# Mutations in a minibinder against an anti-sigma factor antagonist

The target was an anti-sigma factor antagonist from Spirochaetia.

Target sequence: MQIEVRNLERASILNLKGRLDLEHVARLSESVMEALNRSQKYIVLNMIDVTDISSTGIGRILQLSRECESRGAALALSDPSAVVEYVLDLARLKDIFQIYASDQEALEKLQR

Starting binder sequence: SRKRRVLRILAYDFLFFLEANHRENPDFPIDYEDFSRDFNAALAAEDYEKAIELQREFFAEVAQ

A model of the two together, with the target as the first chain:
């Protein structure tokens, strides 16, 4: 999994590329914690290039969302790929995430 | 079926997450022994729809 980071004034957009599974969740955690250490208030996980997501990946995102909340920040998902949409639908987990069609929509909603 | 195969894969991967989370998370919100017993019983019965329903319940607790 590769992560491209765009740092804005109060937000970080993390473009996730590849598999979100047991072998790769540590990289995700490191990138989110780096954004929090930069005092970012909004973290957007862009998922357009995510090719697979596992239960371990889902669980890690939930843990990171709670970590963001504990630090006064917020985390959202954007632009879910077809596979992410399918897995979240199948597992009936779409309602426990803040999911938006684009990074811009996520940033607009999170800043409220 | 393809749906059933995906459910099975998700359920077995969740078992890894569940065990790791129990060891590392001191604020575990549910009775691990009871949940683990029910989850493994669903796997043994090859009832992957039940296993995924249990997974959803667990993740909903984490999200609170």
């Amino acid at each position: 999994m590769q992560i491209e980071v765009r740092n804005l004034e109060r937000a970080s957009i993390l473009n996730l590329k590849g598999r979100l599974d047991l072998e790769h969740v540590a990289r995700l955690s490191e990138s989110v914690m780096e954004a929090l250490n930069r005092s970012q208030k909004y973290i957007v996980l862009n998922m357009i290039d995510v090719t697979d997501i596992s239960s371990t990946g889902i669980g890690r995102i939930l843990q990171l969302s709670r970590e963001c909340e504990s630090r006064g920040a917020a985390l959202a998902l954007s632009d879910p790929s077809a596979v992410v949409e399918y897995v979240l639908d199948l597992a009936r987990l779409k309602d426990i995430f803040q999911i938006y069609a684009s990074d811009q929509e996520a940033l607009e909603k999170l800043q409220r | 079926s393809r749906k059933r195969r995906v459910l099975r894969i998700l359920a077995y991967d969740f078992l890894f997450f569940l065990e790791a989370n129990h060891r590392e998370n001191p604020d575990f919100p549910i009775d691990y022994e009871d949940f683990s017993r029910d989850f493994n019983a669903a796997l043994a019965a090859e009832d992957y729809e039940k296993a995924i329903e249990l997974q959803r319940e667990f993740f909903a607790e984490v999200a609170q």

Nothing was measured in the laboratory; all structures and outcomes were computed predictions.

## 1. E53D

Binder Glu53, in helix 3, only grazed target Arg92. With E53D, predicted binding was essentially unchanged, and the starting design remained the baseline, to be replaced only by an improvement. Asp53 formed a salt bridge with Arg92, suggesting that a charge pair here added little.

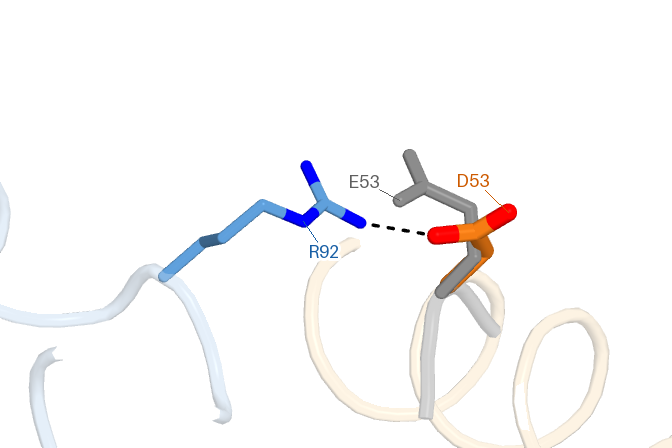
E53D beside target Arg92, with the old side chain in gray, the new one in orange and target residues in blue. In every panel, a dashed line is a polar contact in that particular model; the description keeps to bonds found in a majority of the models.

## 2. F17K

Binder Phe17, in helix 1, lay against target Thr56, Gly59 and Gln63. The F17K variant was predicted to bind far more weakly. Lys17 still touched Gly59 and hydrogen-bonded to Gln63, but lost Thr56. A flexible, charged chain was probably a poor substitute for a flat ring over the surface that glycine leaves open.

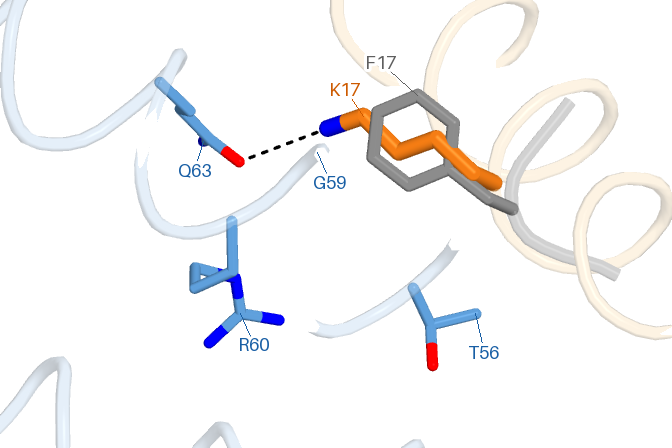
F17K with target Thr56, Gly59, Arg60 and Gln63.

## 3. D13R

Binder Asp13, in helix 1, sat against target Ser54 and Ser55, hydrogen-bonding to Ser54, Thr56 and the backbone of Ser55 and Thr56. D13R sharply reduced predicted binding. Arg13 touched Ser54 and formed a salt bridge with target Asp52, but the hydrogen bonds disappeared. Binder Leu10 and Phe17 also lost target Ser54 and Gln63, respectively. A short carboxylate likely suited this cluster of hydroxyl and backbone groups in a way arginine could not.

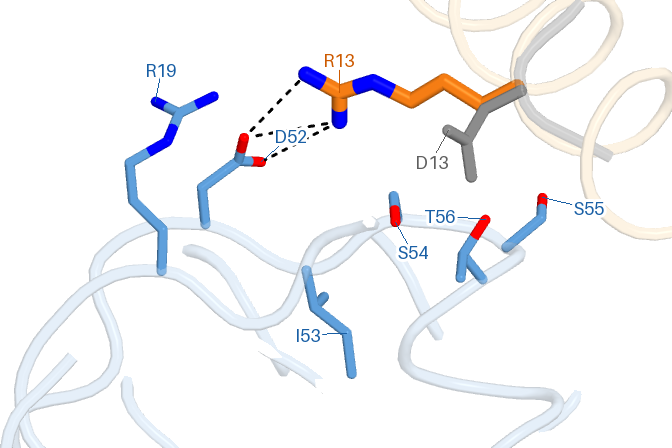
D13R with target Asp52, Ser54, Ser55 and Thr56.

## 4. K3E

Binder Lys3, early in helix 1, rested on target Leu90. K3E was predicted to stabilize the complex, and the variant became the baseline. Glu3 rested on the same leucine, so the contacts did not explain the gain. The charge reversal may have helped, since glutamate generally suits the start of a helix and several binder neighbors were positively charged.

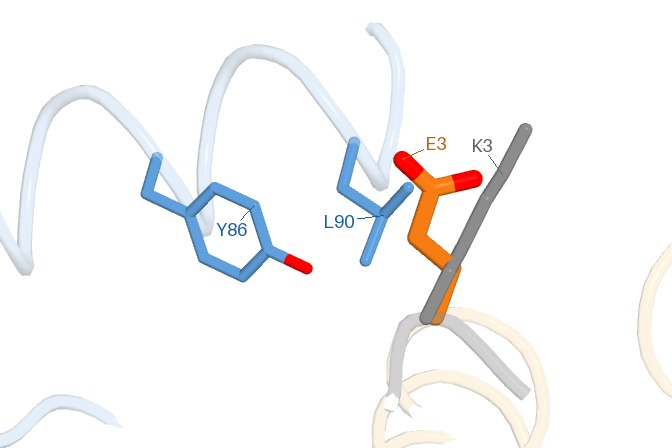
K3E with target Tyr86 and Leu90.

## 5. Q55Y

Binder Gln55, in helix 3, hydrogen-bonded to target Ser55. By the model, Q55Y made the design much less likely to bind. Tyr55 kept that hydrogen bond and pressed against target Ser55 and Leu93. However, binder Leu10 lost target Ser54, binder Phe59 lost target Ser55, and binder Asp13 lost a hydrogen bond to target Thr56. The large ring probably crowded its neighbors out of place.

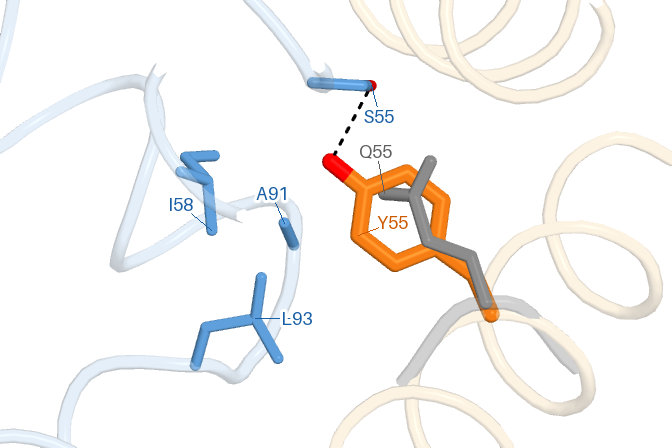
Q55Y with target Ser55, Ile58, Ala91 and Leu93.

## 6. R56A

Binder Arg56, in helix 3, lay along target Arg92 and Leu93, hydrogen-bonded to the Arg92 backbone and formed a salt bridge with target Asp95. Predicted binding was reduced by R56A. Ala56 made only faint contact with target Ala91, Arg92 and Leu93, presumably because a methyl group had neither the reach nor the polar tip of arginine.

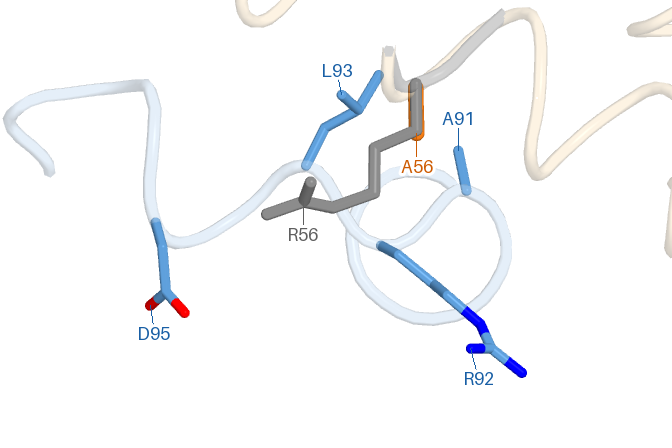
R56A with target Ala91, Arg92, Leu93 and Asp95.

## 7. F14Y

Binder Phe14, in helix 1, contacted target Ser55. F14Y, which added a hydroxyl to the ring, was predicted to destabilize the complex. Tyr14 kept the contact, while binder Phe59 lost its own with Ser55 and binder Glu24 gained a salt bridge to target Arg60. The hydroxyl may have been hard to accommodate in the close packing around Ser55.

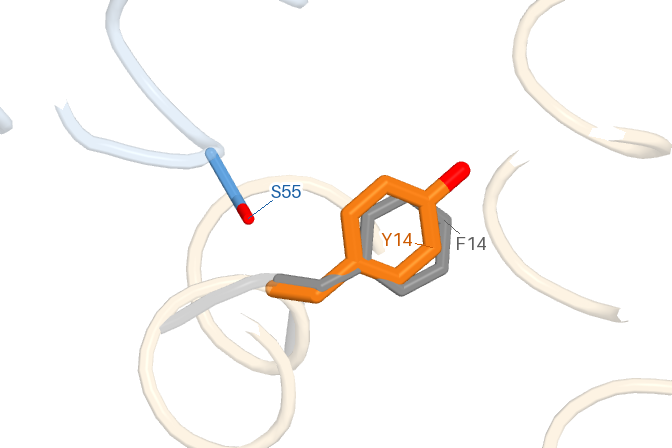
F14Y with target Ser55.

## 8. F59A

Binder Phe59, in helix 3, spanned target Ser55, Ile58, Gly59, Leu62 and Leu93. The F59A variant was predicted to bind more weakly than the baseline. Ala59 merely brushed target Leu62, Leu93 and Ile96. Removing the ring likely left this largely hydrophobic patch underfilled.

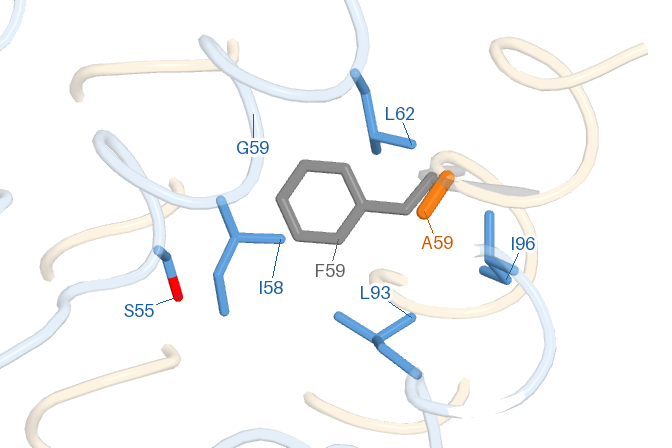
F59A with target Ser55, Ile58, Gly59, Leu62, Leu93 and Ile96.

## 9. V62P

Binder Val62, near the end of helix 3, leaned on target Leu62. V62P left the design less likely to bind, by the model. Pro62 scarcely reached target Arg66, which now hydrogen-bonded to the binder backbone at Phe59 and Glu61 instead of Gln64. Proline cannot donate a helical hydrogen bond and probably distorted the end of the helix.

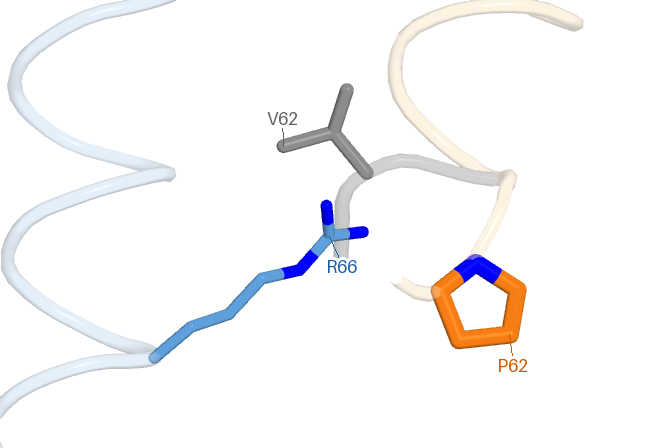
V62P with target Arg66, the old binder laid onto the new pose.

## 10. E3L

Binder Glu3, adopted in step 4, rested on target Leu90. E3L reduced predicted binding. Although hydrophobic, Leu3 hardly touched Leu90. Binder Leu10 shifted from target Ser54, Ser55 and Val87 to Leu90, while binder Asp13 and Phe17 gained contacts with Ser55. Helix 1 appeared to have settled differently. Glutamate outperformed both lysine and leucine, suggesting that its negative charge mattered.

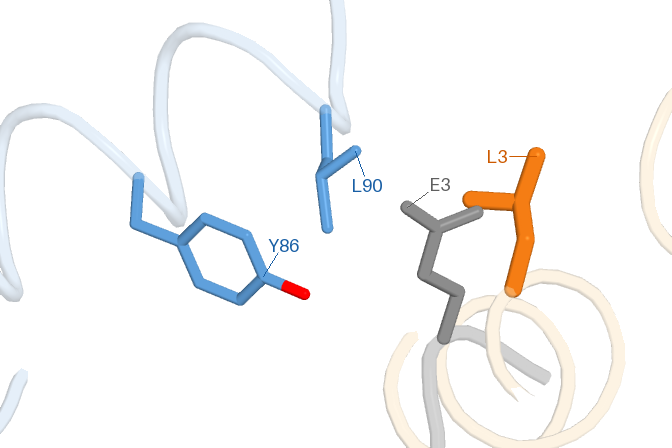
E3L with target Tyr86 and Leu90.

## 11. R56Y

This step placed tyrosine at binder position 56, where arginine engaged target Arg92, Leu93 and Asp95. The mutation was predicted to destabilize the complex. Tyr56 retained only the contact with Leu93. As with alanine, the loss of arginine's polar interactions and its packing along Arg92 was a plausible cause, and aromatic bulk did not compensate.

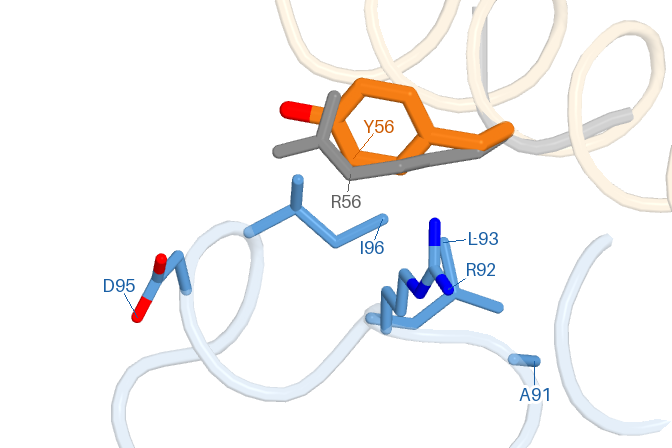
R56Y with target Ala91, Arg92, Leu93, Asp95 and Ile96.

## 12. I52F

Binder Ile52, in helix 3, sat on target Ala91. The I52F variant was about as likely to bind as the baseline, by the model, and was not kept. Phe52 sat on the same alanine, and binder Glu24 gained a salt bridge to target Arg60. The larger hydrophobic side chain apparently fitted but found no further surface to cover.

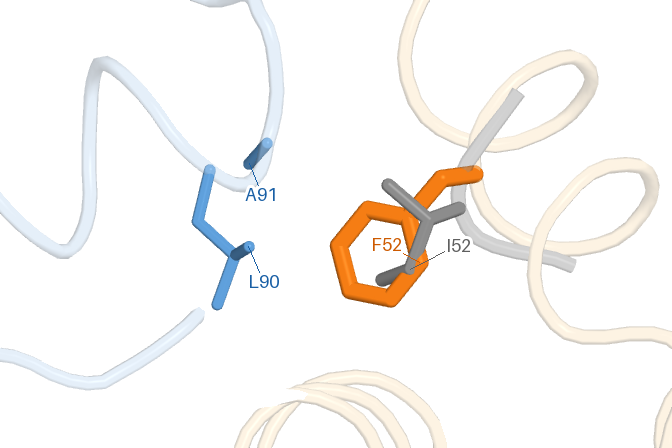
I52F with target Leu90 and Ala91.

## 13. F28G

Binder Phe28, in a loop, lay against target Arg66. F28G removed the side chain and left predicted binding about the same, so the baseline stood. Gly28 had no consistent contact with the target, implying that this loop contact contributed little.

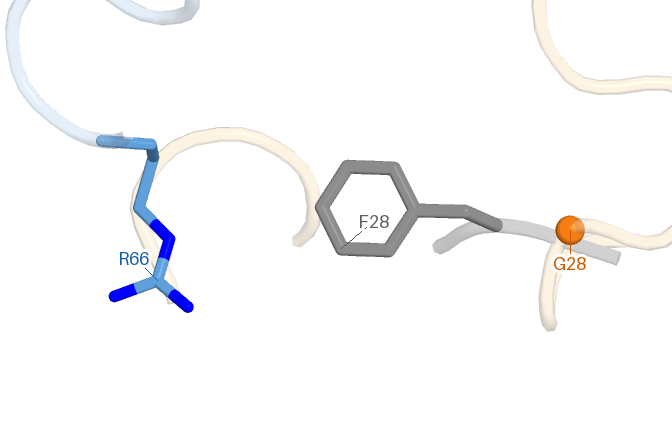
F28G with target Arg66.

## 14. Q55L

This step placed leucine at binder position 55, where glutamine hydrogen-bonded to target Ser55. Predicted binding was improved, and Q55L joined K3E in the baseline. Leu55 gave up the hydrogen bond and settled against target Leu93, while binder Arg56 lost its salt bridge to target Asp95, which was evidently dispensable here. Leucine probably supplied hydrophobic contact without the crowding inferred for tyrosine, which had also reached Leu93.

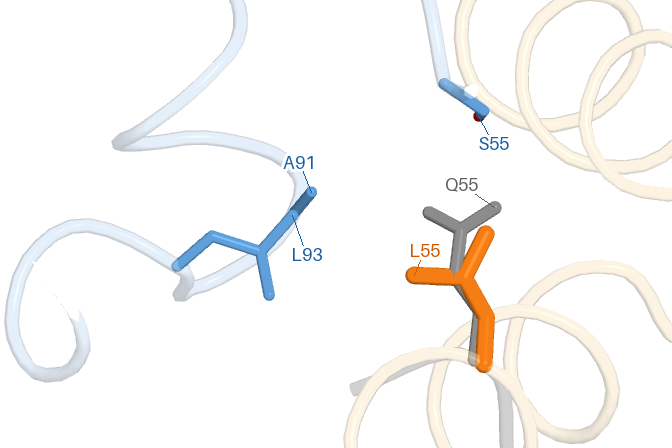
Q55L with target Ser55, Ala91 and Leu93.

## 15. F14I

Binder Phe14 still contacted target Ser55 in the new baseline. With F14I, the design was predicted to bind far more weakly. Ile14 also touched Ser55, and binder Gln64 lost its backbone hydrogen bond to target Arg66, changes that hardly explained so large an effect. Together with the tyrosine result, this suggested a need for the particular shape of an unsubstituted ring, perhaps to support the binder's own packing.

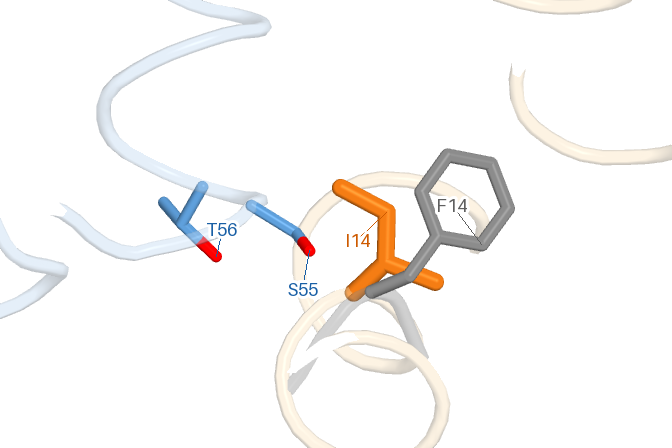
F14I with target Ser55 and Thr56.

## 16. N21H

Binder Asn21, in helix 1, hydrogen-bonded to target Gln63. N21H had no clear effect on predicted binding and was not adopted. His21 only skimmed Gln63, and binder Val62 lost its contact with that residue. The hydrogen bond seemed to be worth little, possibly because water could replace it.

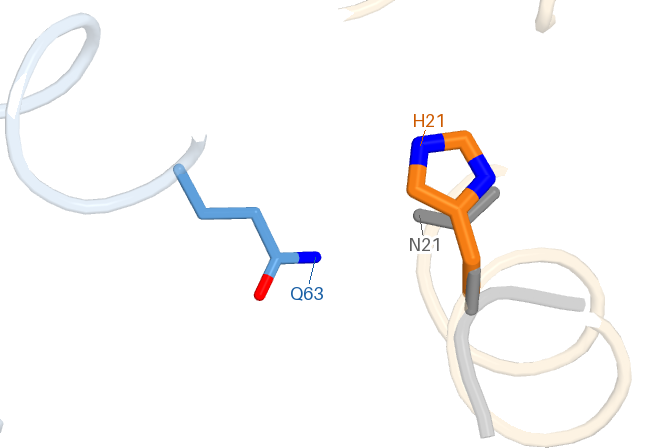
N21H with target Gln63.

## 17. L7M

Binder Leu7, in helix 1, rested against target Leu90. L7M was predicted neither to stabilize nor to destabilize the complex appreciably, and leucine stayed. Met7 made the same contact, as might be expected of a hydrophobic side chain of similar size.

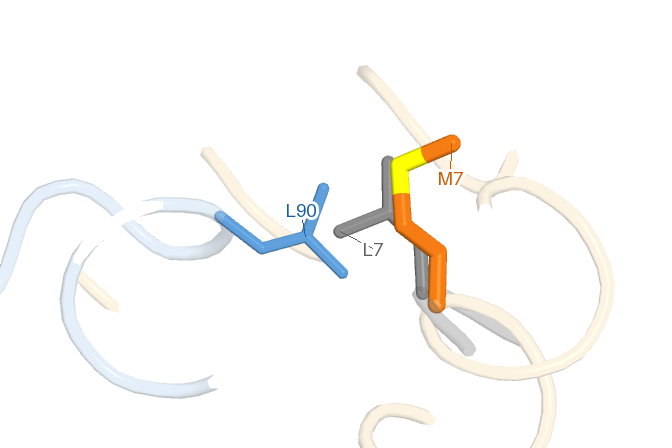
L7M with target Leu90.

## 18. L7A

L7A shortened the same binder leucine where it met target Leu90. Predicted binding was again about unchanged, and the baseline was retained. Ala7 scarcely reached Leu90, but binder Ile52 now touched it, while binder Val62 lost target Gln63. Position 7 appeared tolerant, perhaps because other binder residues also covered Leu90.

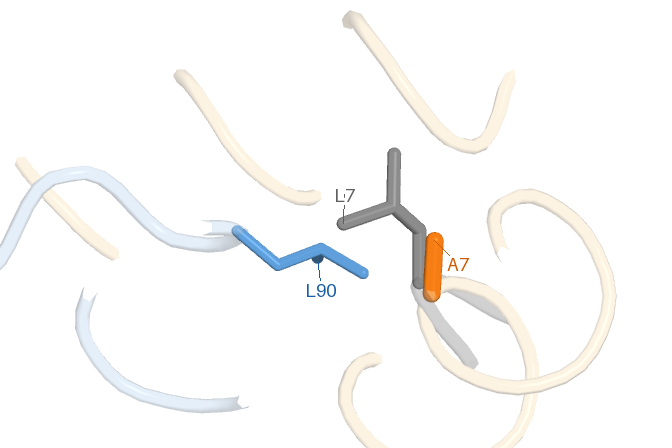
L7A with target Leu90.

## 19. L10S

Binder Leu10, in helix 1, lay against target Ser54 and Val87, and its backbone hydrogen-bonded to target Ser55. By the model, L10S made the design far less likely to bind. The variant could not be placed reliably on the target, so its contacts were unknown. A small polar side chain probably removed a hydrophobic anchor for helix 1.

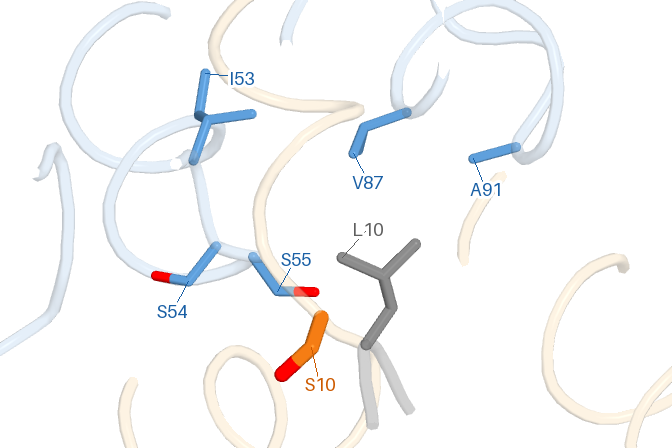
L10S with target Ile53, Ser54, Ser55, Val87 and Ala91, the variant laid onto the earlier design's pose.

## Final design

The best design carried K3E and Q55L and was predicted to bind far more tightly than the starting binder, with a confidently modelled interface.

Final binder sequence: SRERRVLRILAYDFLFFLEANHRENPDFPIDYEDFSRDFNAALAAEDYEKAIELLREFFAEVAQ

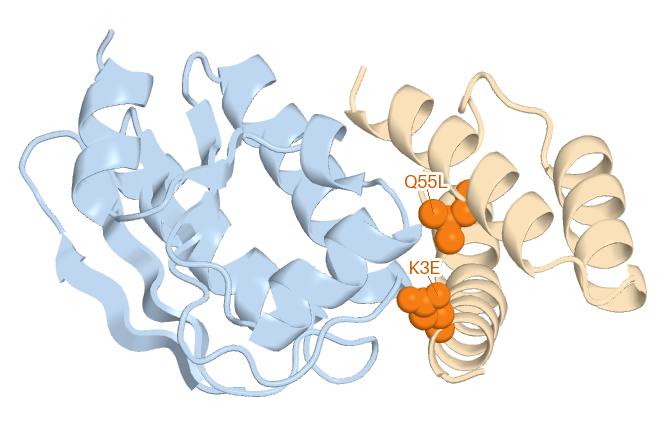
The final complex, with the target in pale blue, the binder in pale orange and the side chains changed by K3E and Q55L as orange spheres.

## What the predictions favored

The predictions favored a binder that met target Ser54, Ser55 and Thr56 with a short acidic residue, Asp13, surrounded by well-fitted hydrophobic side chains. On binder helix 1 these were Leu10, Phe14 and Phe17, and each of the four positions had a mutation that greatly reduced predicted binding. Glutamate was the best residue tried at binder position 3.

On binder helix 3, the preferred residues were an aromatic Phe59 over target Ile58, Gly59, Leu62 and Leu93, a medium-sized nonpolar Leu55 against target Leu93, and a long, hydrogen-bonding Arg56 along target Arg92. Binder positions 7, 21, 28, 52 and 53 tolerated the mutations tried without benefiting.

The predictions argued against polar or charged replacements for the binder's hydrophobic anchors, and against arginine at 13, isoleucine at 14, tyrosine at 55, alanine at 59 and proline at 62. No variant that gained a salt bridge was predicted to bind more tightly, so preserving the fit around target Ser55 and Leu93 appeared more valuable than adding charge pairs.